User: The target is a helix-turn-helix transcriptional regulator from Leuconostoc.

Target sequence: MLDQTHYRQMTDEQLKQVTGGHQLPKNLLTLRTGAQLSRRALAEKLNVCTSTIARYEEGKRVPDVDLIIQMAALFNTTCDRMLK

Starting antibody Fv, numbered sequentially along each chain: VH: QVQLVESGGGVVRPGRSLRLSCAASGFTFSDYAMNWVRQAPGKGLEWVAYIYRNGGVIYYRDSVKGRFTISRDDSKNTLYLQMNSLRTEDTAVYYCARESGPYISLLESPQGMDVWGLGTTVTVSS VL: DIVMTQSPLSLSVTPGEPASISCRSSQSLGEGDGFIDLDWYLQKPGHSPQLLIYLVSKRFSGVPDRFSGSGSGTEYTLKISRVEAEDVGVYYCMQDAQDLSTFGQGTKLEIK

The two are predicted to dock like this:
Amino acid sequence: MLDQTHYRQMTDEQLKQVTGGHQLPKNLLTLRTGAQLSRRALAEKLNVCTSTIARYEEGKRVPDVDLIIQMAALFNTTCDRMLK
Amino acid sequence: QVQLVESGGGVVRPGRSLRLSCAASGFTFSDYAMNWVRQAPGKGLEWVAYIYRNGGVIYYRDSVKGRFTISRDDSKNTLYLQMNSLRTEDTAVYYCARESGPYISLLESPQGMDVWGLGTTVTVSS
Amino acid sequence: DIVMTQSPLSLSVTPGEPASISCRSSQSLGEGDGFIDLDWYLQKPGHSPQLLIYLVSKRFSGVPDRFSGSGSGTEYTLKISRVEAEDVGVYYCMQDAQDLSTFGQGTKLEIK
């Protein structure tokens, strides 16, 4: 049986923001360009396709929870800051 | 010295297979994504395949997908291209190329193919 | 697939004069962020390609400042402010802004 205390859980508010009405596309673009990364460079770090990063920044696709957590860790920020 | 050395080219008939190797030295191979790029005689450059530093994502140009397999063995500092079902239009010099980028830290580094081998020649003819 | 179209395909330049090579993509490579995956390569006669410019406008280490890159959207330009004999070769633009990378067809630069 998995120990539930080992998992990060998103709040209900964060879940609502992941499903719509969030600023992730803008915030990801800002964080990526602030780090001087191309979309391909960021994609390699997150182990996703370059087109996936493009879709996230264009608002055409929403990352799953695990990937949002990885982004927050990569940019040394919080999931809340990624979404607001 | 940072260096890439391709091998395994040759002359083969259509439908046959070849395996290209690219031996890397002078840098930490496992930290870099890698490319194969080819150039048909008298023609321009044509990108063939790309593999992430962890092997997690692989891209192929459409004309080779399903026939070619890019792979890497980081313990041997070697990139591979397995070329099956070769066609006359696959005739080219094949280069391996290192993709530079901020792969370990967010500190700035070049992005693009910054180190190239000398190439190995593949000729597919009847 | 993004098609990269270079013009001119060949140019002949008097030493000391400027040169300009354009590259047009079949669709936008990105707008307004400055970190577009558009590179320029030079292949000198008998040699492997070498990186000149990455991310549209950034010069690779050791590349003289007479080389500059610019552009956005679908149009990109490589400029050489004063052509020298060592600049002879074939210039390629390349995009890797999507999953598949594509080169332009190349521009041969010669000295008059």

Expert: Every structure and every effect on binding described here comes from computation, not from experiment.

User: The first step is light-chain D99N. What does it do?

Expert: In CDR-L3, D99 hydrogen-bonds to target S51 and the backbone of T50 and S51, while its own backbone bonds to R40. Asparagine comes out far behind the starting design in the prediction. The variant has no reliable pose, but the two side chains are so close in shape that the negative charge probably matters.

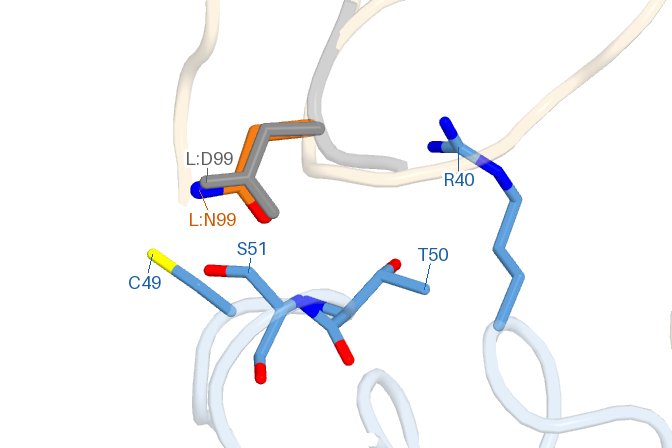
Light-chain D99N is laid onto the earlier pose, with the old side chain gray, the new one orange and target R40, C49, T50 and S51 blue. These views use one predicted model apiece and draw its polar contacts as dashes; the discussion ignores those that don't recur across predictions.

User: What about heavy-chain G56Y?

Expert: This CDR-H2 glycine only grazes target N47. Tyrosine is predicted to diminish binding, and its placement is uncertain. The loop may lack room for a ring, or may need a backbone shape that glycine adopts easily.

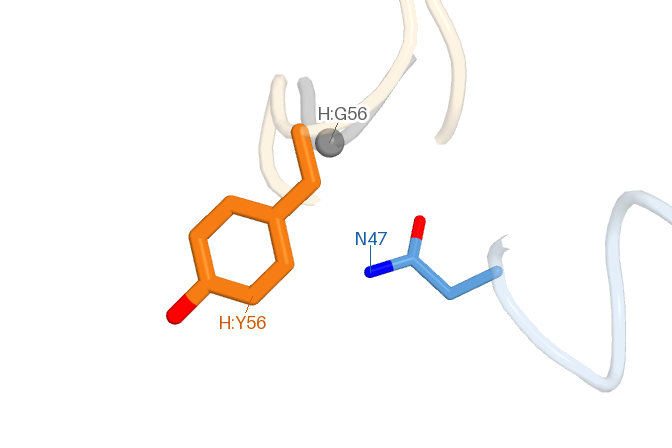
Heavy-chain G56Y is shown beside target N47.

User: And light-chain S101F?

Expert: S101, in CDR-L3, hydrogen-bonds to target R40. The modelled interaction gets much weaker, and no dependable complex emerges. Phenylalanine cannot supply that bond, and its bulk plausibly crowds the arginine.

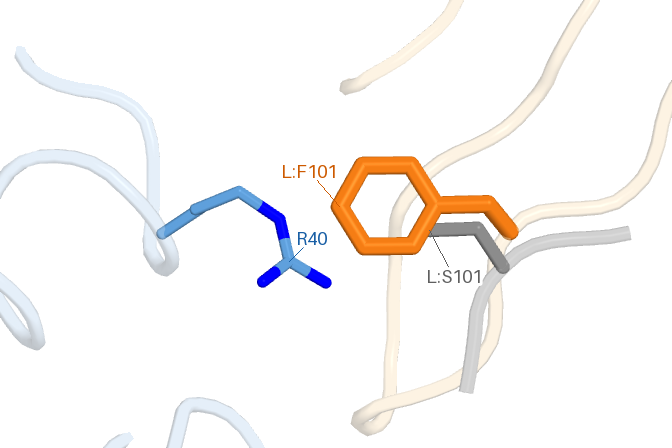
Light-chain S101F appears with target R40.

User: How does threonine fare in light-chain D99T?

Expert: The running best is still the starting design, with this aspartate bonded to target R40, T50 and S51. The mutation is computed to be strongly unfavorable, with the binding geometry unresolved. Both asparagine and threonine are polar but neutral, which suggests that a carboxylate better suits the target's backbone NH groups and serine hydroxyl here.

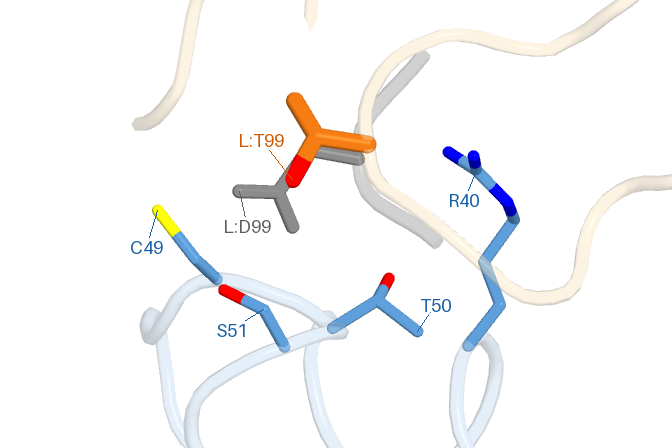
Light-chain D99T is overlaid on the earlier pose near target R40, C49, T50 and S51.

User: What happens with heavy-chain Y52W?

Expert: Y52 in CDR-H2 lies against target A43, E44, N47 and V48, and hydrogen-bonds to the V48 backbone. Tryptophan is predicted to diminish binding sharply. Its contacts cannot be assigned, but it lacks the hydroxyl and may be too large for this spot.

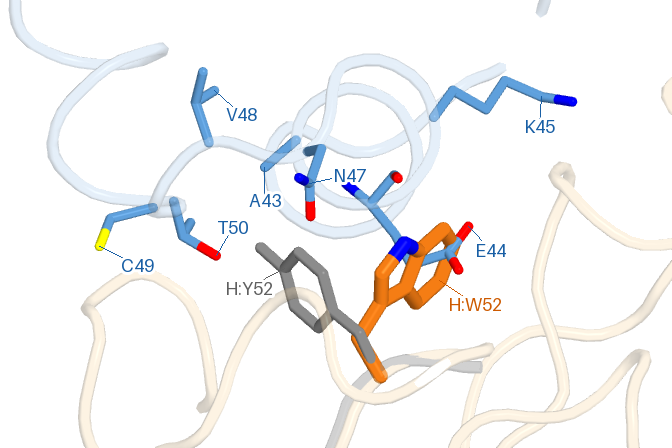
Heavy-chain Y52W is laid onto the earlier pose among target residues including A43, E44, N47 and V48.

User: What does light-chain F35N change?

Expert: It removes a CDR-L1 ring that rests on target T33 and Q36. The variant comes out far behind in the prediction and cannot be placed with confidence. A small polar amide presumably cannot replace the ring's broad packing surface.

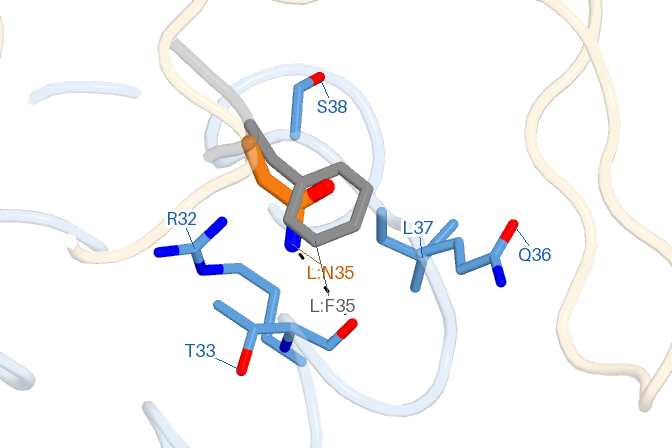
Light-chain F35N is drawn with target R32, T33, Q36, L37 and S38.

User: Suppose light-chain D96E and S101G come together?

Expert: Both CDR-L3 residues meet target R40: D96 through packing, a salt bridge and a backbone hydrogen bond, and S101 through a hydrogen bond. Predicted binding is about the same, so neither mutation is kept. E96 retains the packing and salt bridge, while G101 makes no lasting contact. The serine's bond thus looks dispensable, at least in this pairing, pointing to bulk as the trouble with S101F.

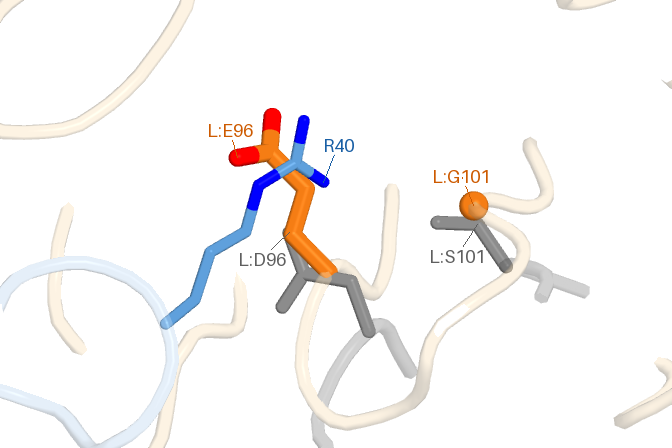
Light-chain D96E and S101G are shown with target R40.

User: What is the effect of heavy-chain V57L?

Expert: V57, in CDR-H2, sits against target V48. With leucine the modelled interaction gets far weaker. There is no trustworthy structure to explain this, though the longer, differently branched side chain may fit poorly despite being hydrophobic too.

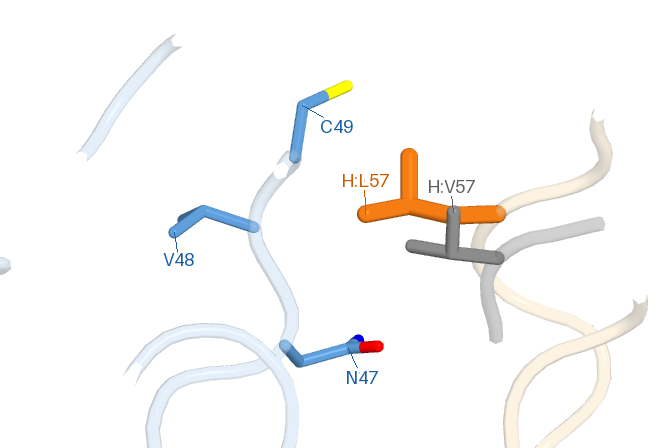
Heavy-chain V57L appears beside target N47, V48 and C49.

User: How about light-chain D33Y with light-chain A97R?

Expert: D33 in CDR-L1 touches target L29 and T33 and forms a salt bridge with R32, although it is near the like-charged E57. A97 in CDR-L3 just brushes target T50. The pair is computed to be highly unfavorable and yields no settled pose, so the starting design stays. Losing the salt bridge or adding two large side chains could be responsible, but the effects cannot be separated.

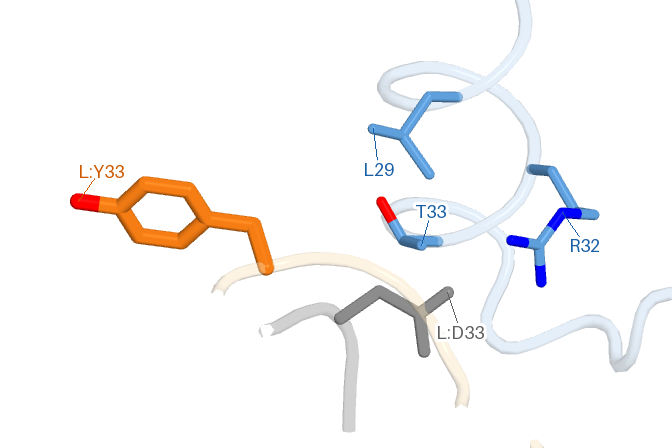
Light-chain D33Y is drawn with target L29, R32 and T33.

User: What happens with heavy-chain Y52N?

Expert: This replaces the tyrosine that covers target A43, E44, N47 and V48 and bonds to the V48 backbone. Asparagine comes out ahead in the prediction and enters the running best. N52 hydrogen-bonds to target N47, and heavy-chain V57 now also reaches target C49. Together with the tryptophan result, this suggests that a compact polar residue lets the loop settle better than a large ring does.

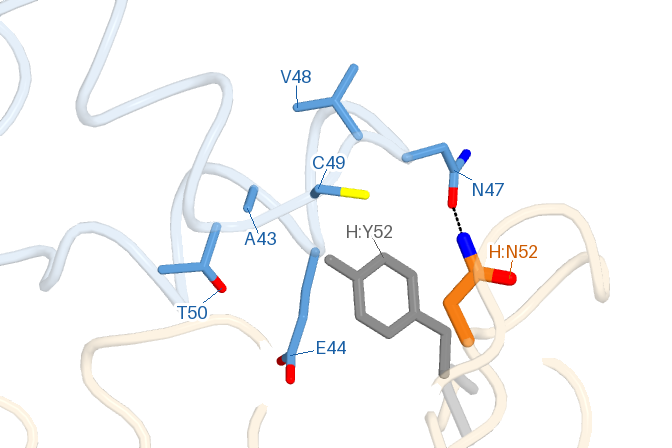
Heavy-chain Y52N is shown with target A43, E44, N47, V48, C49 and T50.

User: From there, what do heavy-chain V57F and S105E do?

Expert: V57 now lies against target V48 and C49, while S105 in CDR-H3 has no consistent partner. The pair is predicted to diminish binding and is dropped. The new contacts are uncertain. Crowding at position 57 would agree with the leucine result, but the added glutamate may also contribute.

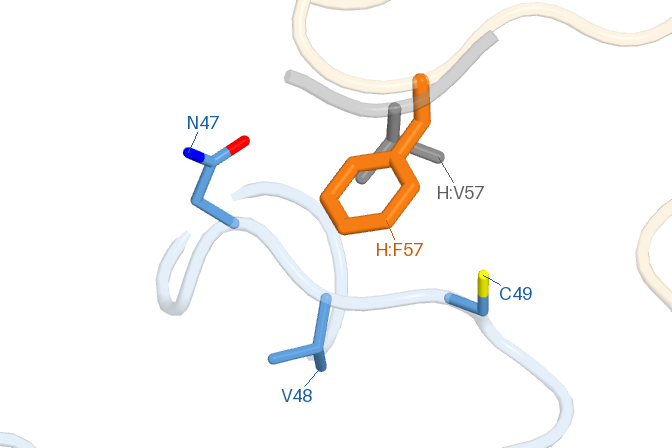
Heavy-chain V57F appears with target N47, V48 and C49.

User: And heavy-chain N35Q with heavy-chain Y103R?

Expert: N35 in CDR-H1 scarcely reaches target R40, and Y103 in CDR-H3 skims target K45. The modelled interaction is essentially unchanged, and the running best stands. Q35 has no stable contact, and R103 remains marginal. Heavy-chain L106 gains packing against target F75, and the backbones of light-chain Q98 and D99 bond to target R40. However, heavy-chain E99 loses a salt bridge to that arginine, so the changes may cancel.

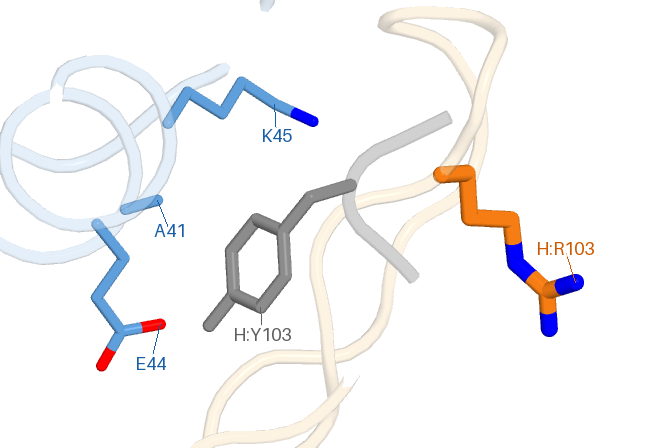
Heavy-chain Y103R is drawn near target A41, E44 and K45.

User: What does light-chain D96A do?

Expert: In the running best, D96 presses against target R40 and forms a salt bridge with it. Alanine is predicted to boost binding and is carried forward. It keeps the packing without the charge. Meanwhile, heavy-chain N54 gains a hydrogen bond to target N47, and light-chain D33 loses its packing against target T33. The contacts do not fully explain the gain. Perhaps, with heavy-chain E99 already pairing with the arginine, another acid, whether aspartate or glutamate, does not repay the cost of shedding its water.

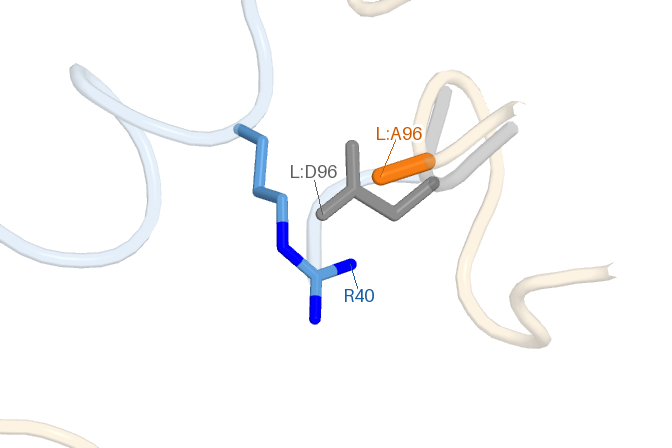
Light-chain D96A is shown beside target R40.

User: How does heavy-chain N54I compare?

Expert: N54 in CDR-H2 makes that new hydrogen bond to target N47. Isoleucine comes out about level in the prediction and is not adopted. It packs against N47 instead, and heavy-chain N52 also loses its bond to that residue. Nonpolar contact seems to compensate for the lost polar ones.

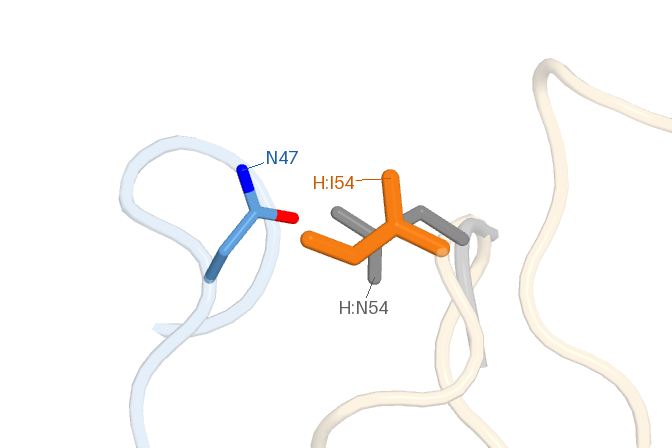
Heavy-chain N54I appears next to target N47.

User: What about a step combining heavy-chain Q111Y and light-chain G34P?

Expert: Q111 in CDR-H3 hydrogen-bonds to target S38 and rests on A41, while G34 in CDR-L1 hardly meets target T33. The combination is computed to be favorable, and both mutations join the running best. Y111 keeps the A41 contact and bonds to the target backbone at Q36 and S38, and P34 packs against T33. Tyrosine may hold its polar group more firmly, and proline may stiffen its loop while adding surface, but neither can be credited alone.

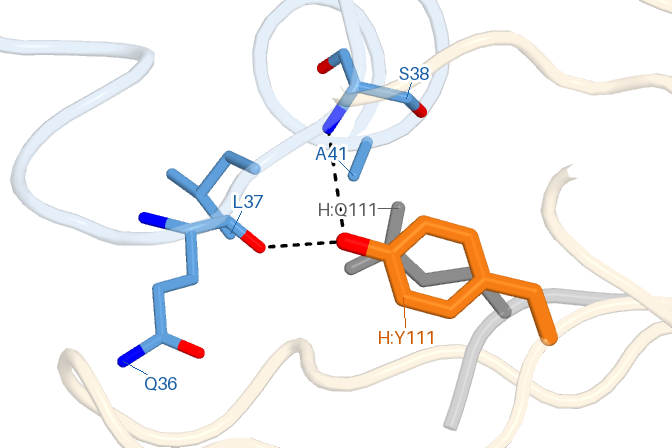
Heavy-chain Q111Y is drawn with target Q36, L37, S38 and A41.

User: And heavy-chain P102N with light-chain F35N?

Expert: P102 in CDR-H3 sits on target A41, and F35 now spans target T33, Q36, L37 and S38. The modelled interaction gets weaker, so both mutations are left out. N102 has no steady partner, and light-chain N35 keeps the ring's contacts except T33. Heavy-chain R53 loses its salt bridge, packing and backbone hydrogen bond with target E44, while heavy-chain E99 ends up near that like charge. Reduced packing and poorer charge pairing are likely causes. F35N is also computed to be unfavorable alone in the starting design, but its share here is unknown.

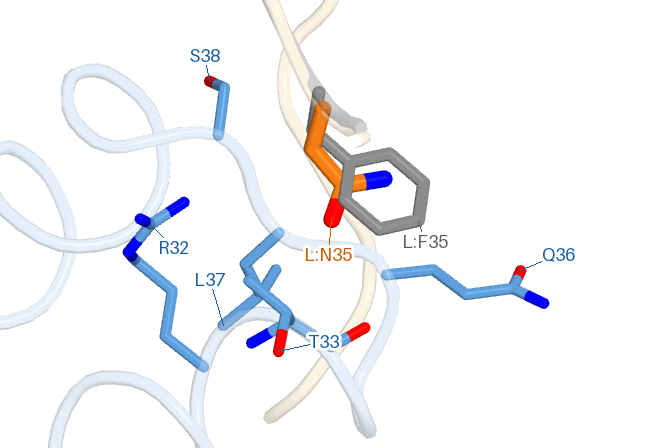
Light-chain F35N is shown among target R32, T33, Q36, L37 and S38.

User: Which design is best overall?

Expert: It carries heavy-chain Y52N and Q111Y with light-chain G34P and D96A. It comes out far ahead of the start in the prediction, with a confidently modelled interface.

Its sequence is: VH: QVQLVESGGGVVRPGRSLRLSCAASGFTFSDYAMNWVRQAPGKGLEWVAYINRNGGVIYYRDSVKGRFTISRDDSKNTLYLQMNSLRTEDTAVYYCARESGPYISLLESPYGMDVWGLGTTVTVSS VL: DIVMTQSPLSLSVTPGEPASISCRSSQSLGEGDPFIDLDWYLQKPGHSPQLLIYLVSKRFSGVPDRFSGSGSGTEYTLKISRVEAEDVGVYYCMQAAQDLSTFGQGTKLEIK

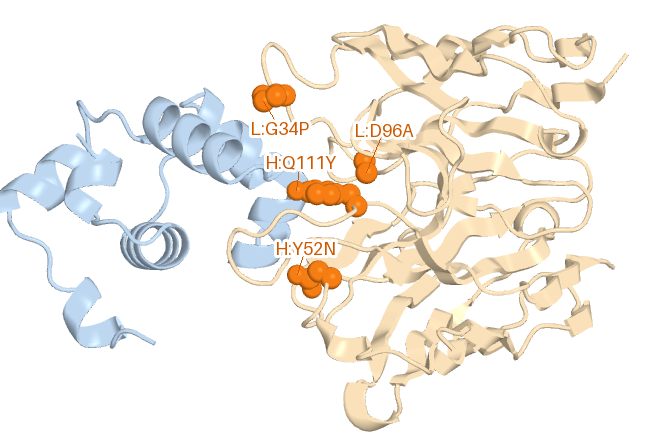
The whole final complex shows the target in pale blue, the binder in pale orange and the side chains that differ from the start as orange spheres.

User: What does this target want from a binder?

Expert: The predictions favor surrounding target R40 with a salt bridge from heavy-chain E99 and packing from heavy-chain Y50 and light-chain D37 and A96. At light-chain 96, small and neutral is preferred to acidic. At light-chain 99, facing target T50 and S51, aspartate is preferred to asparagine or threonine.

Along the target loop from N47 to C49, they favor compact side chains: asparagine at heavy-chain 52 and valine at 57, with either asparagine or isoleucine tolerated at 54. Nearby, heavy-chain Y59 meets target C49 and T50, and the positive heavy-chain R53 pairs with target E44.

From target T33 to A41, the favored design packs with rings: light-chain P34 and F35 and heavy-chain P102 and Y111, of which only F35 is tested alone. The acidic light-chain D33 pairs with target R32.

The predictions argue against extra bulk at heavy-chain 52, 56 and 57 or light-chain 101, and against giving up the charge of light-chain D99 or the ring of light-chain F35.